Side-chain swaps in a minibinder against a bacterial DUF4178 domain-containing protein

Target sequence: MTAFMQSYQSFTKKELVAIVHSIPLGRESGGMMMELKLVKNGRIESAQEFMIKGDQWSIEGDILKWKDWLNFLGLHTMYNLSRVRGRYVDTQEEIQNTPTVYSLVDKEKDPVWRWLHKYGHKLPFITAVYGNTVFTYPSEEKTYEIYVTTSGFMLQVEEK

Starting binder: DEVYVEYDGDLYLFERDPTYPPEPDGAVYEVINLDDPASQTSQNSFFIEPKDLNEEYLKKLLAQ

Computed backbone of the complex, before any changes:
Amino acid sequence: MTAFMQSYQSFTKKELVAIVHSIPLGRESGGMMMELKLVKNGRIESAQEFMIKGDQWSIEGDILKWKDWLNFLGLHTMYNLSRVRGRYVDTQEEIQNTPTVYSLVDKEKDPVWRWLHKYGHKLPFITAVYGNTVFTYPSEEKTYEIYVTTSGFMLQVEEK
Amino acid sequence: DEVYVEYDGDLYLFERDPTYPPEPDGAVYEVINLDDPASQTSQNSFFIEPKDLNEEYLKKLLAQ
């Protein structure tokens, strides 16, 4: 059971974990269509489309950062992609609109990550457990790649 | 709820994430450097207890 928490989501270097292509649907629709491809072991594991209300799409995930000496011994950053949601740039719209939120998380993993967020930093082998969100505007011309690194998630443009 | 904290010349915002339920001992907050352009594509969130919504804890979070 412990091995499943650390196995294929624990990596030492930059690893591609998601690909995002989104198309704005205009102000009347109030959002975008977002295609999310989850990548594991260099292969697309799933592809989903989300209708997202907001100015920007966002992908949230969880990060467990080990103590430096464990990273030195080769232990990988643990991560999870947990939610897709929309964001509004204008605070009034953010307050007034119902948030678009979709869960990506396996129900079995969610209680473990919630416990880690509250108590993980108290363990002697963990530096931090935190949420990390990447977000940007939809663009028909651009495809975005999301990587996990020792510093968390990294958003890059994939030029065509 | 929002809490503003000045640290090292920058203004930071602790903004509670309403899509996570609060718990008796704390809540999930986004921690945003309002003076950093990098906050335009990425931000971090933490479970934070009420006693830690301050500059001292922010310094600890930033040192990680």

All structures and binding changes here are a computer model's predictions, not measurements.

Trial 1. What happens when the starting binder, our first reference, takes Q to L at position 40 and E to D at 49? Helix residue Q40 only grazes target Q56 and F135, and loop residue E49 has no lasting contact.

Result: The variant is predicted to bind better and becomes the reference. L40 and D49 touch no more than their predecessors, while the binder's Q64 gains a backbone hydrogen bond to target K65. The contacts offer no clear explanation.

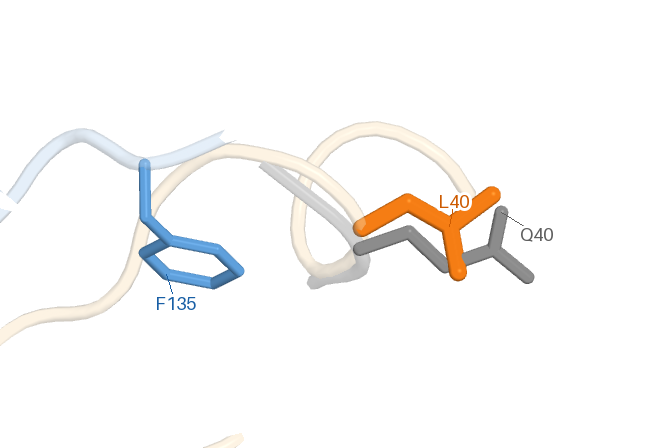
Q to L at position 40 near target F135, with the old side chain gray, the new one orange and target residues blue. Dashes in these pictures mark polar contacts in a single prediction; the discussion ignores those that don't recur across predictions.

Trial 2. What about D to W at position 17, F to V at 46, F to W at 47 and Q to F at 64? Loop residue D17 forms a salt bridge with target R85, strand residues F46 and F47 rest on target Y130 and K118, and Q64 meets target K65, T127 and A128.

Result: The set is predicted to be strongly deleterious, and the binder cannot be placed reliably. Losing a salt bridge while resizing several packing residues may be too disruptive.

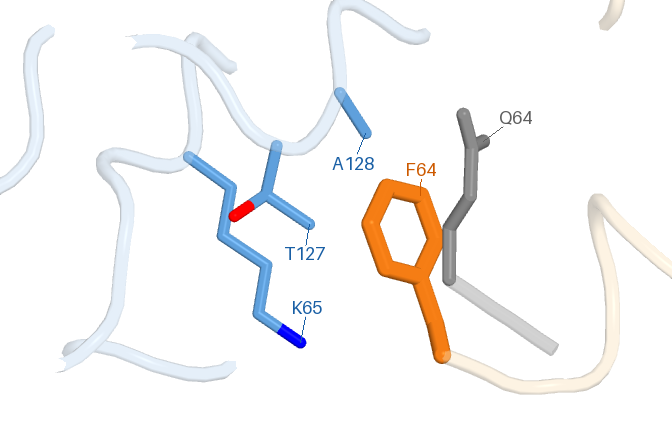
Q to F at position 64, overlaid on the earlier pose, with target K65, T127 and A128.

Trial 3. How do Q to H at position 43 and F to Y at 46 fare? Q43 pairs its backbone with target T133, hydrogen-bonds to target N132 and leans on target F135. F46, in the same strand, lies against target Y130.

Result: The pair is predicted to bind far worse, with no dependable pose. Both swaps are chemically modest, and the cause is unclear.

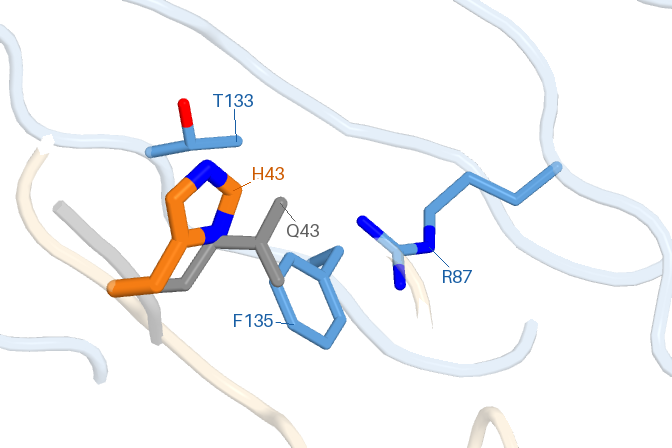
Q to H at position 43, with target R87, T133 and F135.

Trial 4. What follows from E to Q at position 23 and E to L at 30? Loop residue E23 forms a salt bridge with target K118, and strand residue E30 with target R85.

Result: This variant is predicted to bind much worse, and its placement is uncertain. Removing both negative charges plausibly weakens attraction to the target's basic residues.

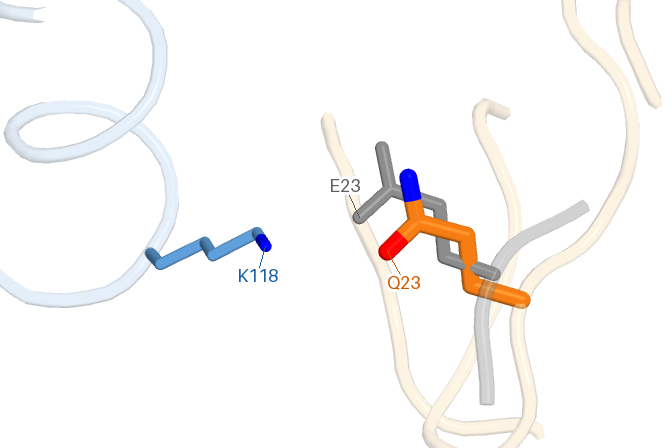
E to Q at position 23, overlaid on the earlier pose, with target K118.

Trial 5. What is the effect of S to Q at position 42 and N to W at 44? Both strand residues hydrogen-bond to target N132, and N44 also sits against target Y130.

Result: The swaps are predicted to be deleterious. Q42 keeps its bond and reaches target V134 and the backbone of target F153. W44 packs against target M5 and Y130 but no longer bonds to N132, a loss that may outweigh the added packing.

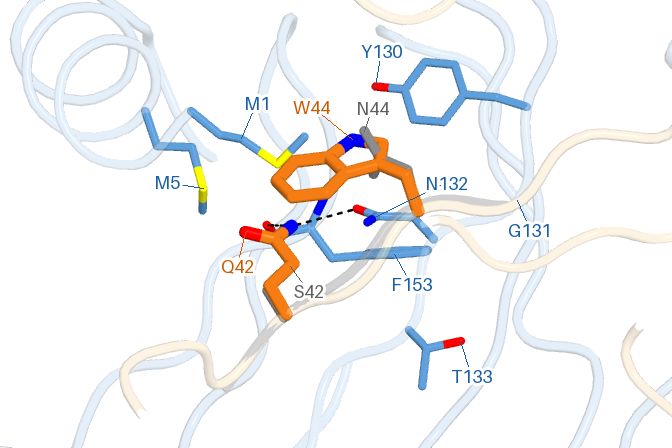
S to Q at position 42 and N to W at 44, with target Y130, N132 and F153.

Trial 6. How does the binder respond to S to D at position 45 and Q to A at 64? S45 pairs backbones with target G131, while the terminal Q64 touches target K65, T127 and A128.

Result: It is predicted to bind far worse and has no settled position. D45 might be repelled by nearby target E60, and A64 offers less surface for packing.

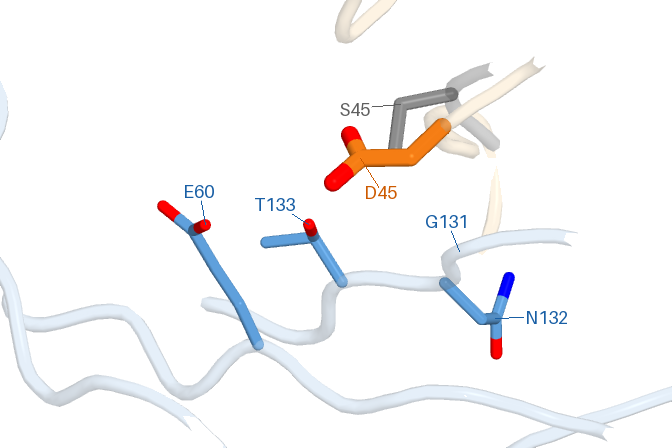
S to D at position 45, with target E60, G131, N132 and T133.

Trial 7. What comes of T to S at position 19, T to I at 41, S to N at 42 and S to Y at 45? Loop residue T19 hydrogen-bonds to target R83 and R85, and S42 to target N132. T41 and S45 pair backbones with target F135 and G131.

Result: Together they are predicted to be highly deleterious, leaving the pose in doubt. A bulky Y45 could crowd the paired strands, though no swap is isolated.

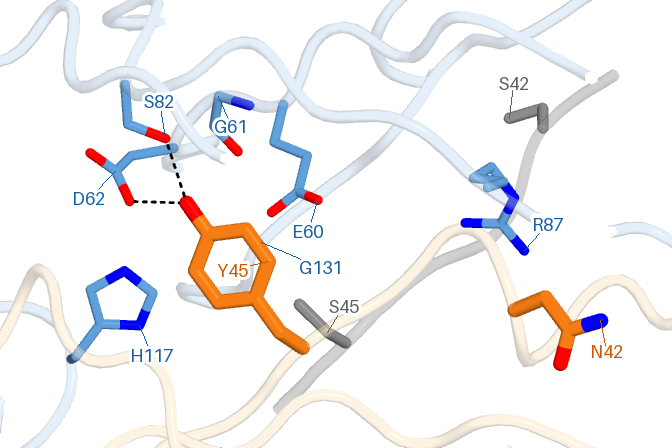
S to Y at position 45 and S to N at 42, with target E60, R87, H117 and G131.

Trial 8. What about Y to W at position 20, L to F at 40, Q to Y at 43 and N to L at 44? Loop residue Y20 hydrogen-bonds to target E60 and rests on target R83. L40 brushes target Q56 and F135, while Q43 and N44 line the target strand from Y130 to F135.

Result: The design is predicted to bind much worse, and its pose shifts. Binder F40, S42 and L44 take over backbone pairing with target F135, T133 and G131, so the strand appears to have slipped by one residue. W20 loses the bond to E60, and binder D17 and T19 release target R85. New packing by F40 and Y43 apparently cannot compensate.

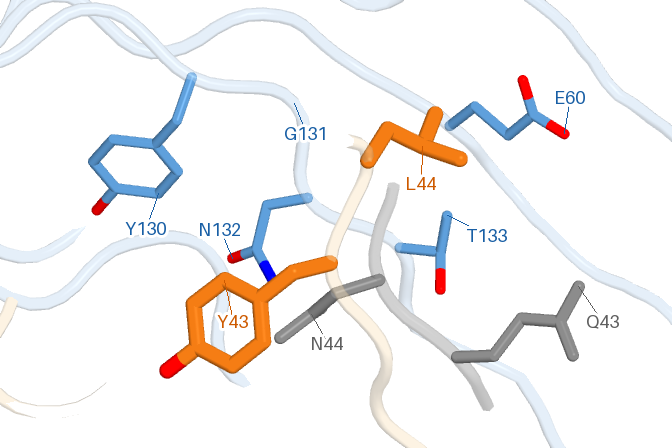
N to L at position 44 and Q to Y at 43, the old binder overlaid on the new pose, with target E60 and Y130 to T133.

Trial 9. How do E to L at position 23 and E to G at 30 compare with the reference? These glutamates pair with target K118 and R85, respectively.

Result: They are predicted to be severely deleterious, with no trustworthy pose. Both salt bridges are again impossible, and glycine may also loosen the binder's strand.

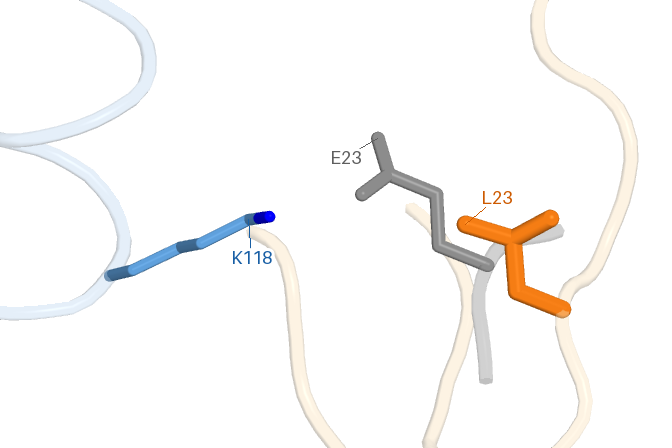
E to L at position 23, overlaid on the earlier pose, with target K118.

Trial 10. What happens with Y to F at position 20 and Q to L at 43? Y20 contacts target E60 and R83, and Q43 contacts target N132, T133 and F135.

Result: The pair is predicted to be about neutral, so the reference stays. F20 still rests on R83 but has no hydroxyl for E60. L43 keeps the backbone bonds and adds packing on T133, and binder E30 gains a salt bridge to target R87. These gains may offset the losses, which include hydrogen bonds from binder S42 and Q64.

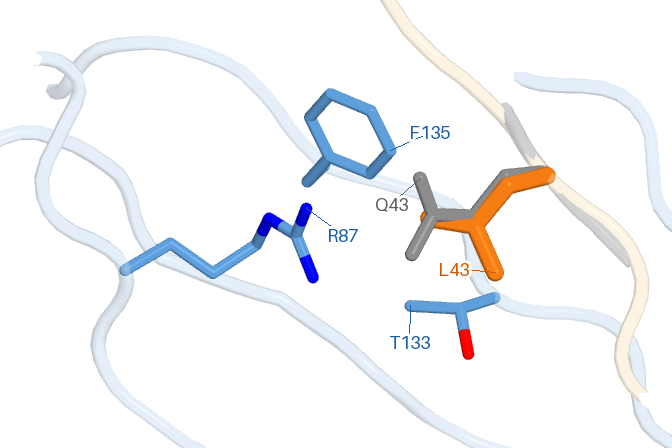
Q to L at position 43, with target R87, T133 and F135.

Trial 11. What do E to N at position 30 and T to V at 41 do? E30 forms a salt bridge with target R85, and helix residue T41 pairs backbones with target F135.

Result: This design is predicted to bind better, and both swaps enter the reference. N30 makes no persistent contact, V41 keeps the backbone bond, and binder S42 trades its bond to target N132 for packing on target V134. The gain is hard to explain, but the E30 salt bridge looks dispensable, pointing to E23 as the likelier loss in trials 4 and 9.

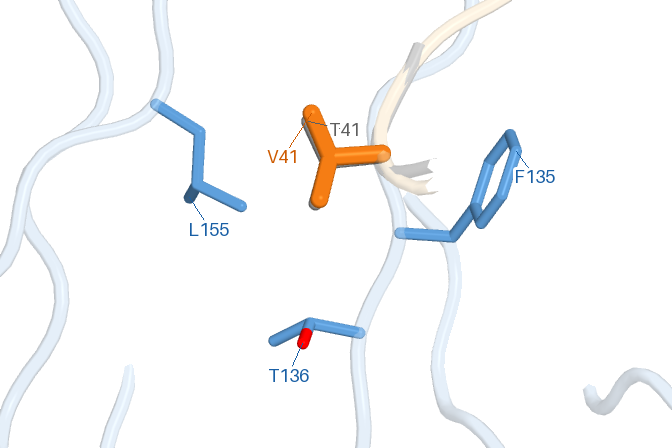
T to V at position 41, with target F135, T136 and L155.

Trial 12. How about T to I at position 19, E to D at 23, S to A at 39 and V to H at 41? T19 hydrogen-bonds to target R83 and R85 and touches target P99, and E23 pairs with target K118. Helix residue S39 skims target F135, whose backbone bonds to V41.

Result: The combination is predicted to bind worse. D23, A39 and H41 preserve the old contacts, whereas I19 merely packs on target R85 and V101. Losing the threonine's hydrogen bonds is a plausible cause.

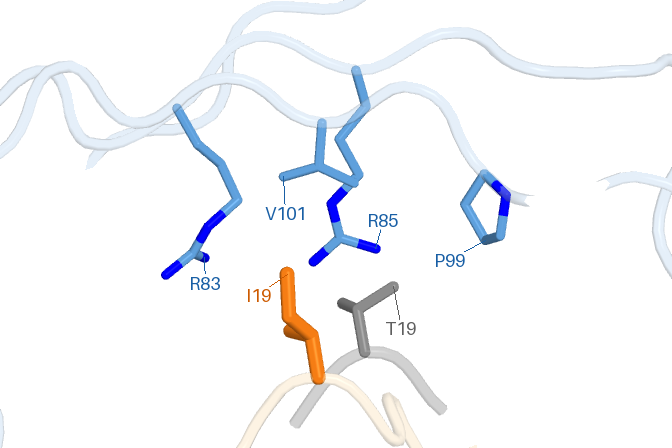
T to I at position 19, with target R83, R85, P99 and V101.

Trial 13. What results from N to E at position 30 and S to N at 42? N30 has no regular target partner, and S42 lies against target V134.

Result: The pair is predicted to be strongly deleterious, and no convincing pose emerges. The contacts do not say why, since earlier references also carry E30.

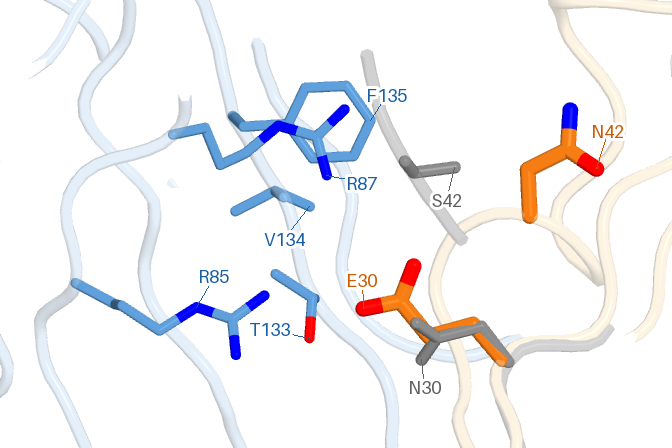
S to N at position 42 and N to E at 30, overlaid on the earlier pose, with target R85, R87 and V134.

Trial 14. What about Y to A at position 20 and S to D at 42? Y20 meets target E60 and R83, and S42 touches target V134.

Result: The variant is predicted to bind far worse, its position unresolved. Alanine removes the ring that covers R83, and D42 may place a charge beside nonpolar V134.

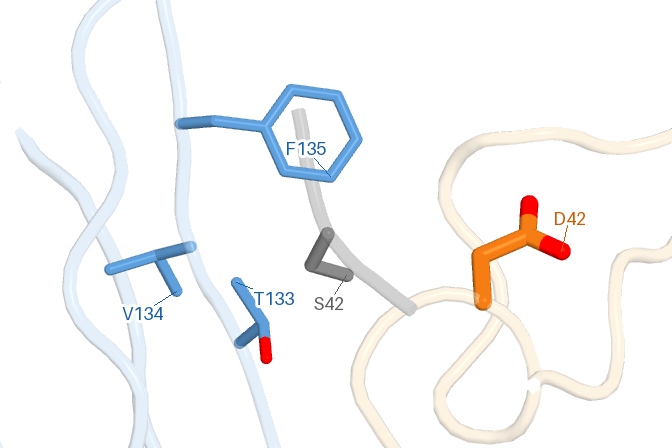
S to D at position 42, overlaid on the earlier pose, with target T133, V134 and F135.

Trial 15. How do V to T at position 41, S to N at 42, Q to H at 43 and F to Y at 46 fare? V41 pairs backbones with target F135, S42 touches target V134, Q43 meets target N132, T133 and F135, and F46 rests on target Y130.

Result: The set is predicted to be beneficial and becomes the reference. N42 retains V134 and hydrogen-bonds to target N132 and the backbone of target F153. H43 adds packing on T133, while T41 and Y46 keep the old contacts. The added contacts may explain the gain, but N42, H43 and Y46 all appear in earlier losing variants, so their effects seem to depend on context.

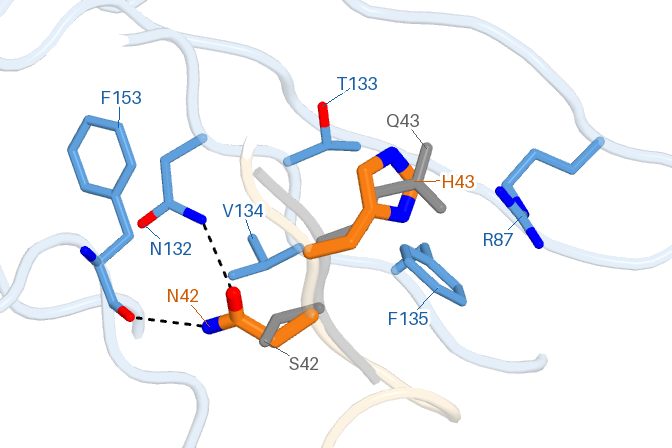
Q to H at position 43 and S to N at 42, with target N132 to F135 and F153.

Trial 16. What is the effect of N to E at position 30 and N to D at loop position 54? Neither asparagine contacts the target consistently.

Result: The swaps are predicted to be roughly neutral and are not kept. D54 stays out of contact, while E30 and binder H43 engage target R87. However, binder D17 loses its salt bridges to target R83 and R85, and binder T19 its hydrogen bond to R85, so gains and losses may cancel.

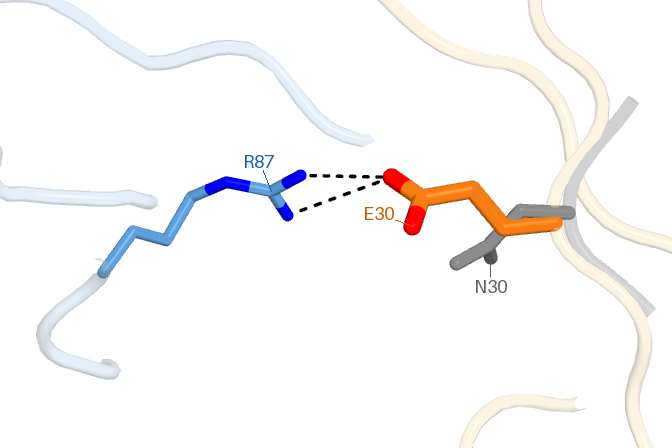
N to E at position 30, with target R87.

The best design comes from trial 15 and is predicted to bind far better than the start. It carries L40, D49, N30, N42, H43 and Y46.

Final binder: DEVYVEYDGDLYLFERDPTYPPEPDGAVYNVINLDDPASLTNHNSYFIDPKDLNEEYLKKLLAQ

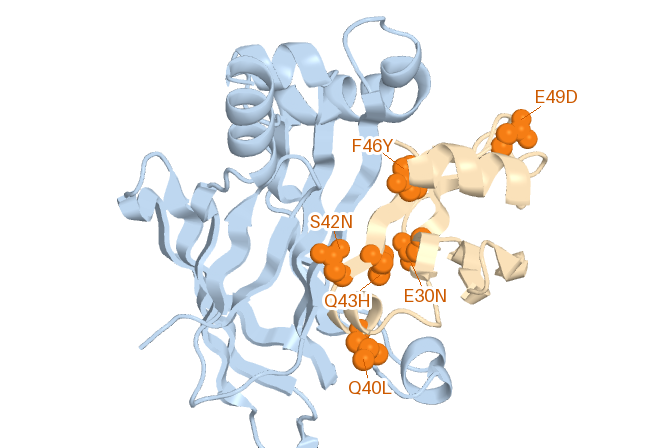
The final complex, with the target pale blue, the binder pale orange and side chains that differ from the start as orange spheres.

The predictions favor a binder whose positions 41, 43 and 45 pair backbones with target F135, T133 and G131. Along this stretch they favor a small serine at 45, neutral hydrogen-bonding residues at 42 and 44 for target N132, a side chain such as histidine at 43 to cover target T133 and F135, and aromatic rings at 46 and 47 against target Y130 and K118.

In the binder's loop, they favor D17 and T19 facing target R83 and R85, a tyrosine or phenylalanine at 20 over R83, and acids at 23 and 25 for target R114 and K118. Position 30 needs no charge. The changes to avoid, though each is tested only alongside others, are removing the charge at 17 or 23, the hydroxyl at 19 or the ring at 20, putting aspartate at 42 or 45, adding bulk at 44 or 45, and any combination that shifts the strand pairing.